Student: The target is a DOMON-like domain-containing protein from Gammaproteobacteria: MNSPELPTVLSLHCHPSTLCPVVDALQVQVTPTDGGLHLRYTLSGTLAALNIPRPQAPTATDGLWEHTCFETFIRVLGENRYHEFNFSPSSQWAAYAFRAYRERLAWQAQQPPVISTAVRGNEFVLEALLASADLPDNCTQQPWQLGITAVLETTSGEKSYWALQHPATRPDFHHNDGFVHAIWS
The starting design is a 64-residue minibinder: MNRRLSELLRRAYDLAQAYPEDEKKFRRELRKLKREARREGFSEADILFVGEANFENQRLALAQ
Where do they meet?

Tutor: The binder's third helix lies across target strands carrying Val114, Ser116 and Leu129, reaching the target's Pro55 to Pro58 loop. Its first helix sits by target Asp34, Gly35 and Ser132. All structures and binding effects here are predictions and may be mistaken.

Student: How do Arg10→His, Phe49→Leu and Ala53→Asp in the binder change affinity?

Tutor: They probably lower it sharply, and no reliable binding arrangement emerges. Arg10 hydrogen-bonds to the backbone of target Gln110, Phe49 covers target Val114, Ser116 and Glu127 to Leu129, and Ala53 rests on target Ser116. A smaller side chain at 49 or a crowded charge at 53 could each hurt.

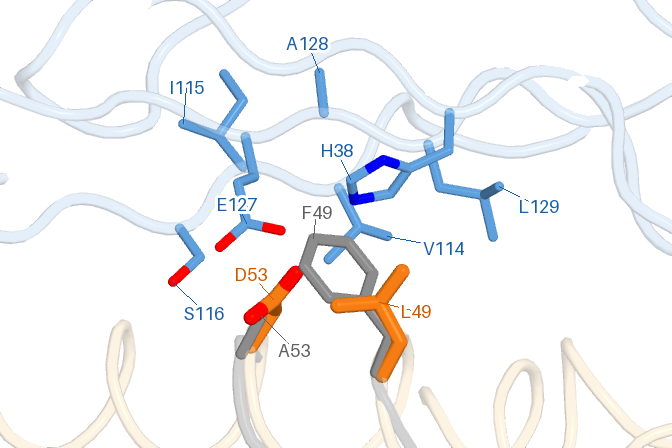
Phe49→Leu and Ala53→Asp overlaid on the starting pose near target Val114, Ser116 and Leu129, with old side chains gray, new ones orange and target residues blue. The close-ups each come from a single predicted structure, whose polar contacts are dashed; the text counts only contacts that most of the models share.

Student: What's the binding outcome of Asn54→His?

Tutor: A large predicted reduction. Asn54, in the third helix, only grazes target Pro58 and Val114, and the variant has no dependable pose. Such faint contacts don't explain the loss.

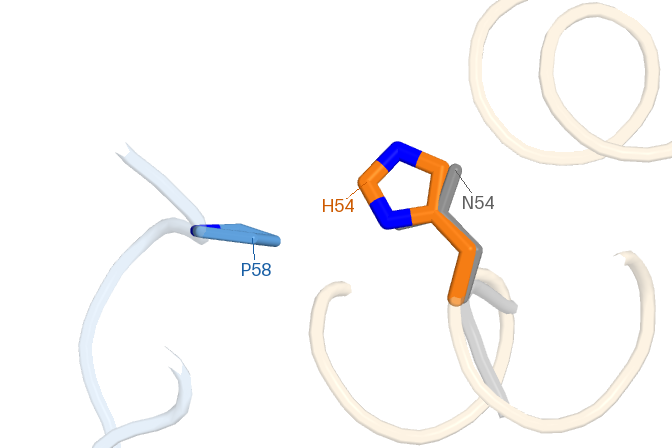
Asn54→His overlaid on the starting pose beside target Pro58.

Student: If you tried Met1→Leu, Ser43→Lys and Ala61→Tyr, what would you anticipate?

Tutor: A steep decline, with the binder's placement uncertain. Met1 lies against target Ser132 and Ala133, Ser43 brushes target Asp34, and Ala61 meets target Gln56 and Ala57. Tyrosine may be too bulky there, but the three effects can't be separated.

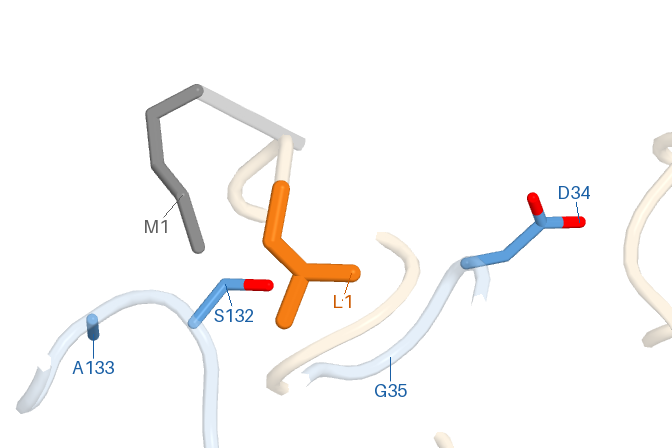
Met1→Leu overlaid on the starting pose near target Asp34, Ser132 and Ala133.

Student: How do Leu5→Ala, Ser6→Asn and Leu48→Glu affect affinity?

Tutor: They probably raise it, and this variant becomes the current lead. In the first helix, Ala5 keeps leucine's contact with target Asp34 but gives up Gly35. Asn6 retains a backbone hydrogen bond to target Gln111 and adds bonds to target Ser132, plausibly because its amide reaches farther. Position 48 has no lasting target contact either way. Binder Phe42 now meets target Asp34, while binder Asp46 settles against target Thr33 and loses its bond to Gly35. The credit belongs to the set.

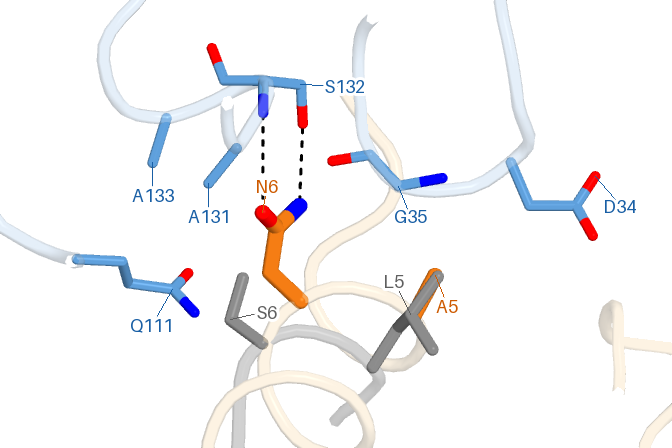
Ser6→Asn and Leu5→Ala near target Asp34, Gly35, Gln111 and Ser132.

Student: What does Met1→Phe do to binding?

Tutor: The prediction is a large reduction. In the current lead, Met1 only skims target Ser132. Phenylalanine skims target Asp34 instead, and binder Arg10 loses contact with target Gln111. The ring finds no real seat, though that hardly explains so large a drop.

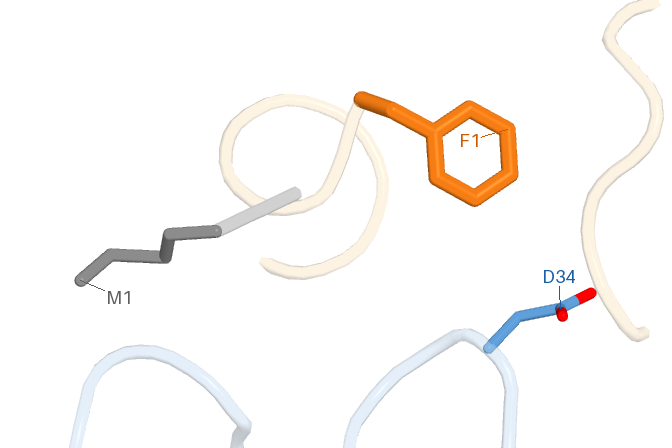
Met1→Phe near target Asp34, with the old binder overlaid on the new pose.

Student: What would you anticipate from Ser43→Arg?

Tutor: A decline. Ser43, in the loop before the third helix, hydrogen-bonds to target Asp34 through its backbone. Arginine loses that bond and just brushes target Thr33. A nearby acid evidently doesn't guarantee a salt bridge.

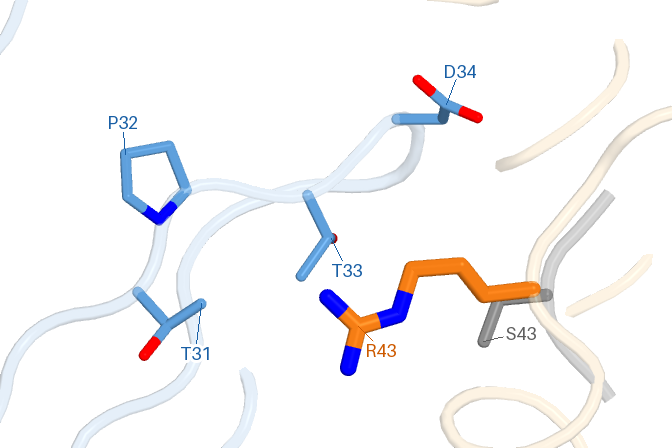
Ser43→Arg beside target Thr33 and Asp34.

Student: How do Asn2→Glu, Asp46→Leu and Val50→Met change affinity?

Tutor: They probably lower it greatly, leaving no trustworthy pose. Asn2 sits loosely by target Asp34 and Ser132, Asp46 hydrogen-bonds to target Thr33 and touches Leu129, and Val50 rests on target Val114. Leucine's side chain can't make that bond, and glutamate might repel target Asp34, but neither is tested alone.

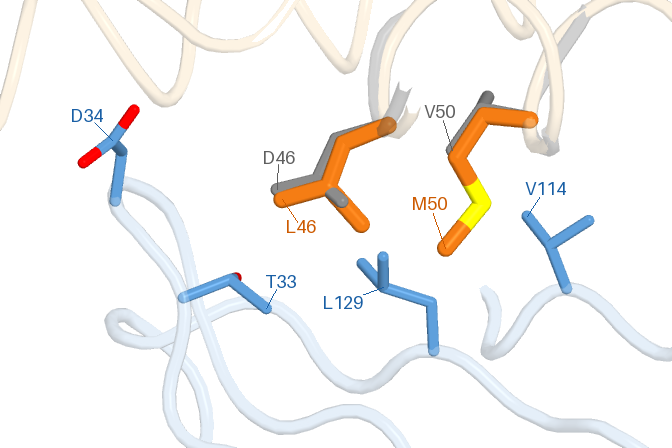
Asp46→Leu and Val50→Met overlaid on the lead's pose near target Thr33, Val114 and Leu129.

Student: What's the outcome of Gln58→Leu?

Tutor: A predicted improvement, so it joins the current lead. Both side chains lie against target Pro58 from the third helix. Proline's nonpolar ring likely suits leucine better than a polar amide.

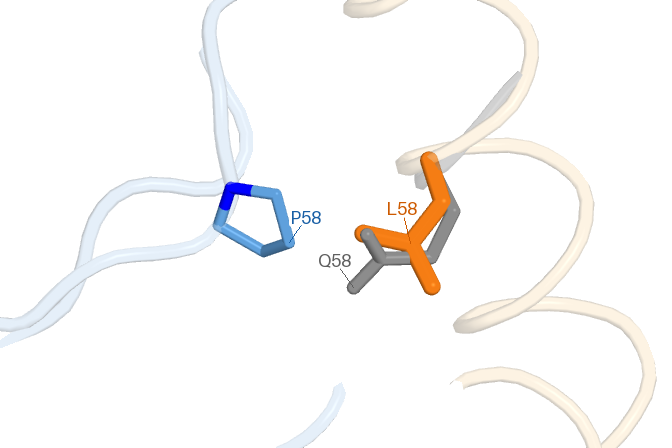
Gln58→Leu beside target Pro58.

Student: What would you expect from Arg10→Glu, Phe49→Met and Ala53→Val?

Tutor: A steep decline, without a convincing pose. Arg10 now only grazes target Gln110 and Gln111, but Phe49 still spreads over the target's strands and Ala53 sits against its Ser116. Losing the ring or enlarging the alanine may spoil that fit.

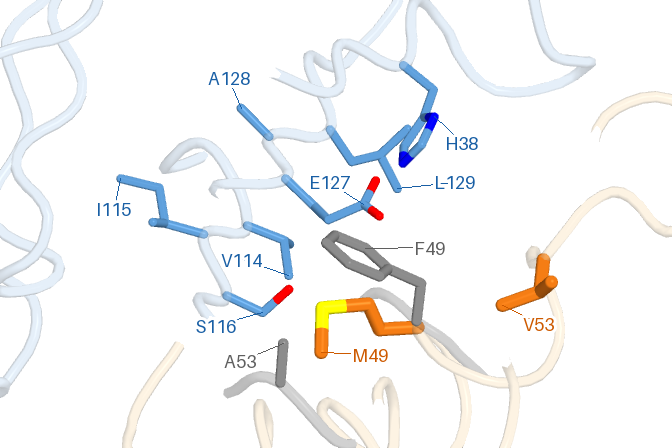
Phe49→Met and Ala53→Val near target Val114, Ser116, Glu127 and Leu129.

Student: How does Met1→Phe affect affinity now that Leu58 is present?

Tutor: It probably lowers it sharply again, this time with no reliable placement. Met1 has no persistent target contact here, so the interface offers no explanation.

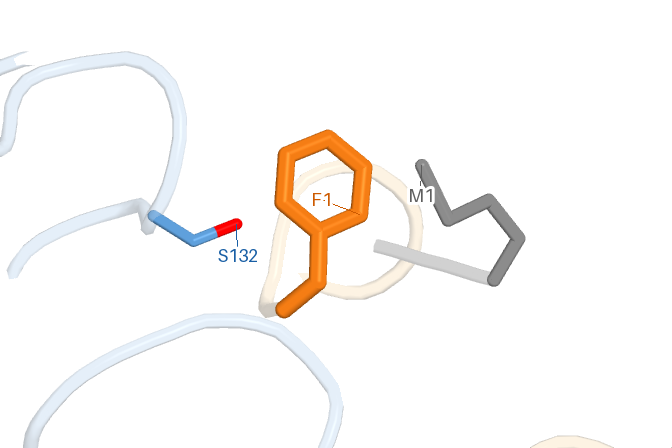
Met1→Phe overlaid on the lead's pose near target Ser132.

Student: What's the binding outcome of Gln64→Leu?

Tutor: A large predicted reduction, and the pose becomes uncertain. The binder's last residue hydrogen-bonds to the backbone of target Pro55. Leucine's side chain cannot, which may loosen this end.

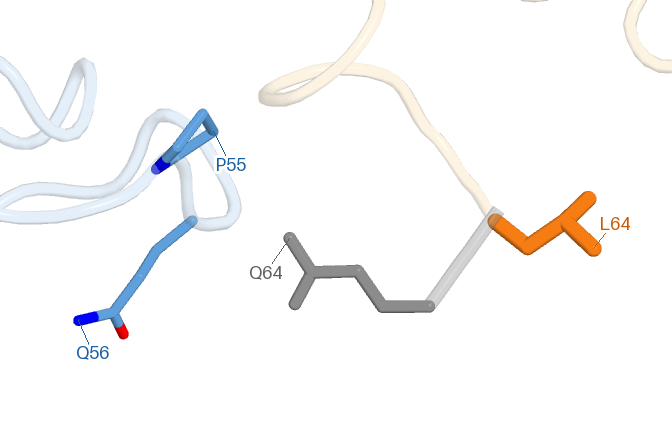
Gln64→Leu overlaid on the lead's pose near target Pro55 and Gln56.

Student: If you tried Ala5→Tyr, Leu9→Met and Leu60→Thr, what would you anticipate?

Tutor: A steep decline. Tyr5 adds target Gly35 to its Asp34 contact, while Met9 and Thr60 still meet target Gly35 and Pro55, respectively. Binder Asp46 regains its bond to target Gly35. However, Asn6 loses its bond to target Ser132's backbone, Phe42 leaves target Asp34, and Phe49 leaves target Ala128. Bulk at position 5 may displace its neighbors, though the other substitutions could contribute.

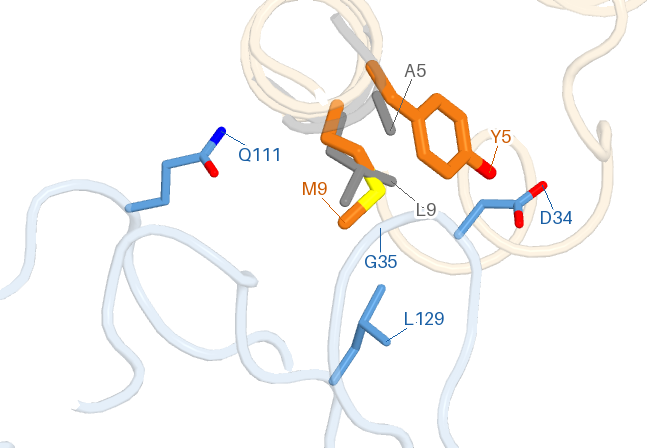
Leu9→Met and Ala5→Tyr near target Asp34, Gly35 and Leu129.

Student: How does Leu60→Val change affinity?

Tutor: It probably lowers it greatly, with no dependable pose. Leu60 rests on target Pro55. Valine is shorter and less comfortable in a helix, so either reach or helix stability may suffer.

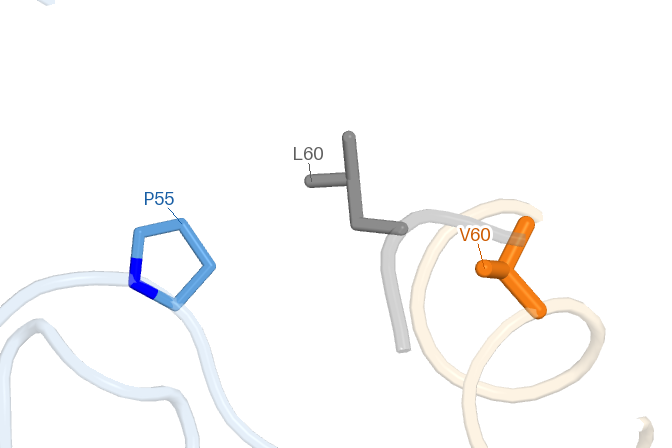
Leu60→Val overlaid on the lead's pose beside target Pro55.

Student: What's the outcome of Asn54→His in the current lead?

Tutor: A predicted improvement, and it is carried forward. Where asparagine only grazes target Pro58 and Val114, histidine sits against Pro58, and flat rings often pair well with proline. The same substitution fares badly in the starting design, so its value seems to depend on the intervening changes. Neighboring binder Leu58 is one candidate, but no variant isolates it.

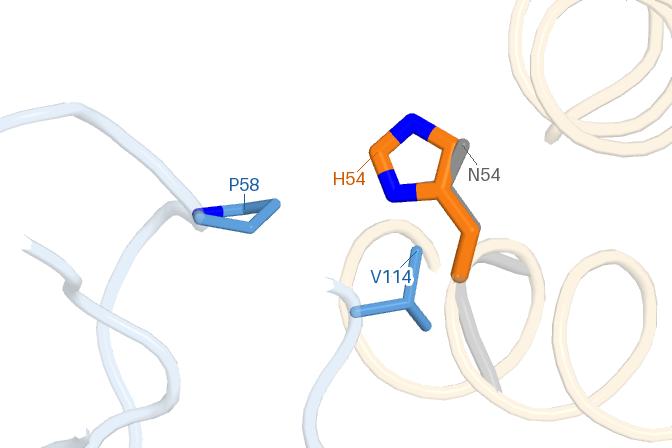
Asn54→His near target Pro58 and Val114.

Student: What would you anticipate from Met1→Phe, Tyr19→Leu and Leu60→Ala?

Tutor: A steep decline, with placement uncertain. Neither Met1 nor the loop residue Tyr19 holds a target contact, while Leu60 meets target Pro55. Both Phe1 and a shorter residue at 60 fare badly alone, so either might be enough.

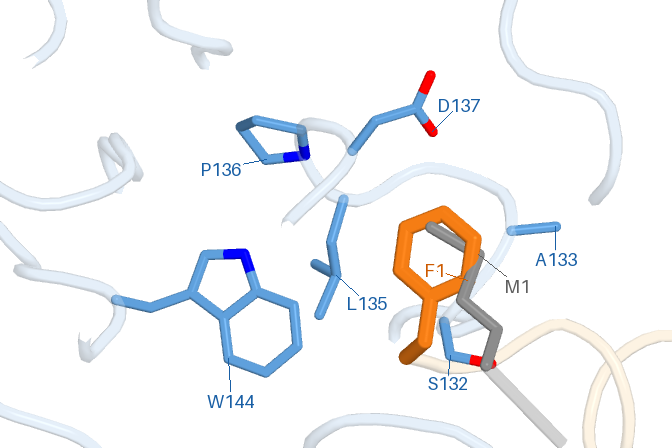
Met1→Phe overlaid on the lead's pose near target Ser132, Ala133 and Trp144.

Student: How do Ala5→Gln, Phe49→Trp and Val50→Tyr change affinity?

Tutor: They probably lower it. Gln5 adds target Gly35, and Trp49 covers the same residues as phenylalanine. Tyr50 keeps target Val114, reaches Leu129 and hydrogen-bonds to Pro112's backbone, while binder His54 picks up target Val114. But Asn6 loses a bond to target Gly35, Phe42 leaves target Asp34, and Asp46 loses its packing against target Thr33. The added bulk may cost more at that loop than it gains elsewhere.

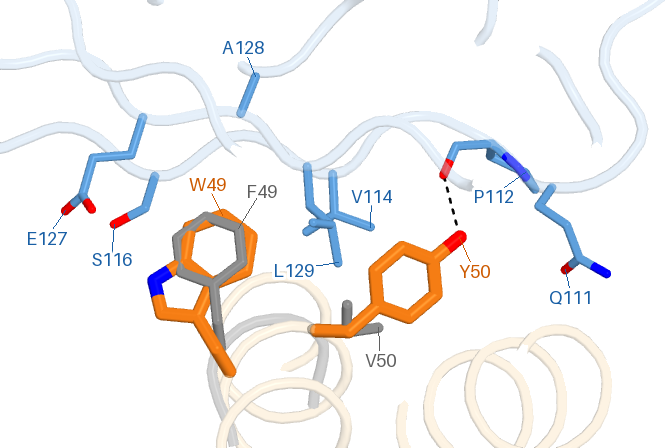
Phe49→Trp and Val50→Tyr near target Pro112, Val114 and Leu129.

Student: Which design is best overall?

Tutor: The one carrying Leu5→Ala, Ser6→Asn, Leu48→Glu, Asn54→His and Gln58→Leu. It is predicted to bind far better than the start, with a confidently modelled interface: MNRRANELLRRAYDLAQAYPEDEKKFRRELRKLKREARREGFSEADIEFVGEAHFENLRLALAQ

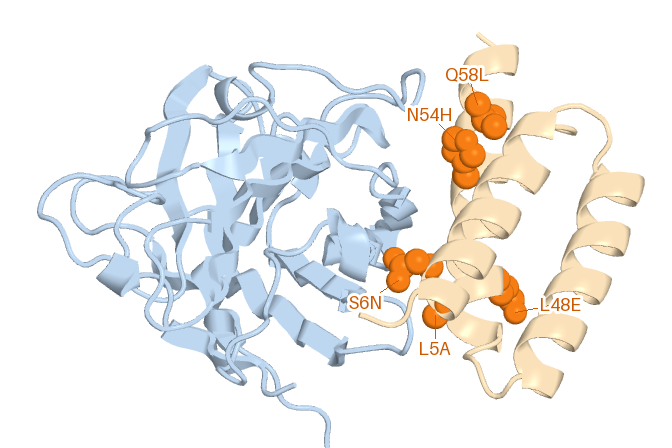
The final complex, with the target pale blue, the binder pale orange and side chains that differ from the start as orange spheres.

Student: So what does this target want from a binder?

Tutor: The predictions favor Phe49 across the target's strands, with compact Val50 and Ala53 beside it, although these three are only changed in combinations. Around the target's prolines, they favor nonpolar surfaces and rings: Leu60 on Pro55, and Leu58 on Pro58, joined by His54 once the other substitutions are present.

In the first helix, they favor a small residue at 5 with Asn6 bonding to target Ser132, while Leu9 and Tyr13 supply packing. Polar anchors complete the modelled interface: Arg10 to target Gln110, Ser43 to target Asp34, Asp46 to target Thr33, and Asn57 to target Ile115. Gln64 is worth keeping too, though its bond is absent from the final model.

They disfavor phenylalanine at 1, long basic residues at 43, shorter residues at 60, leucine at 64, and bulky combinations that disturb contacts with the target's Thr33 to Gly35 loop.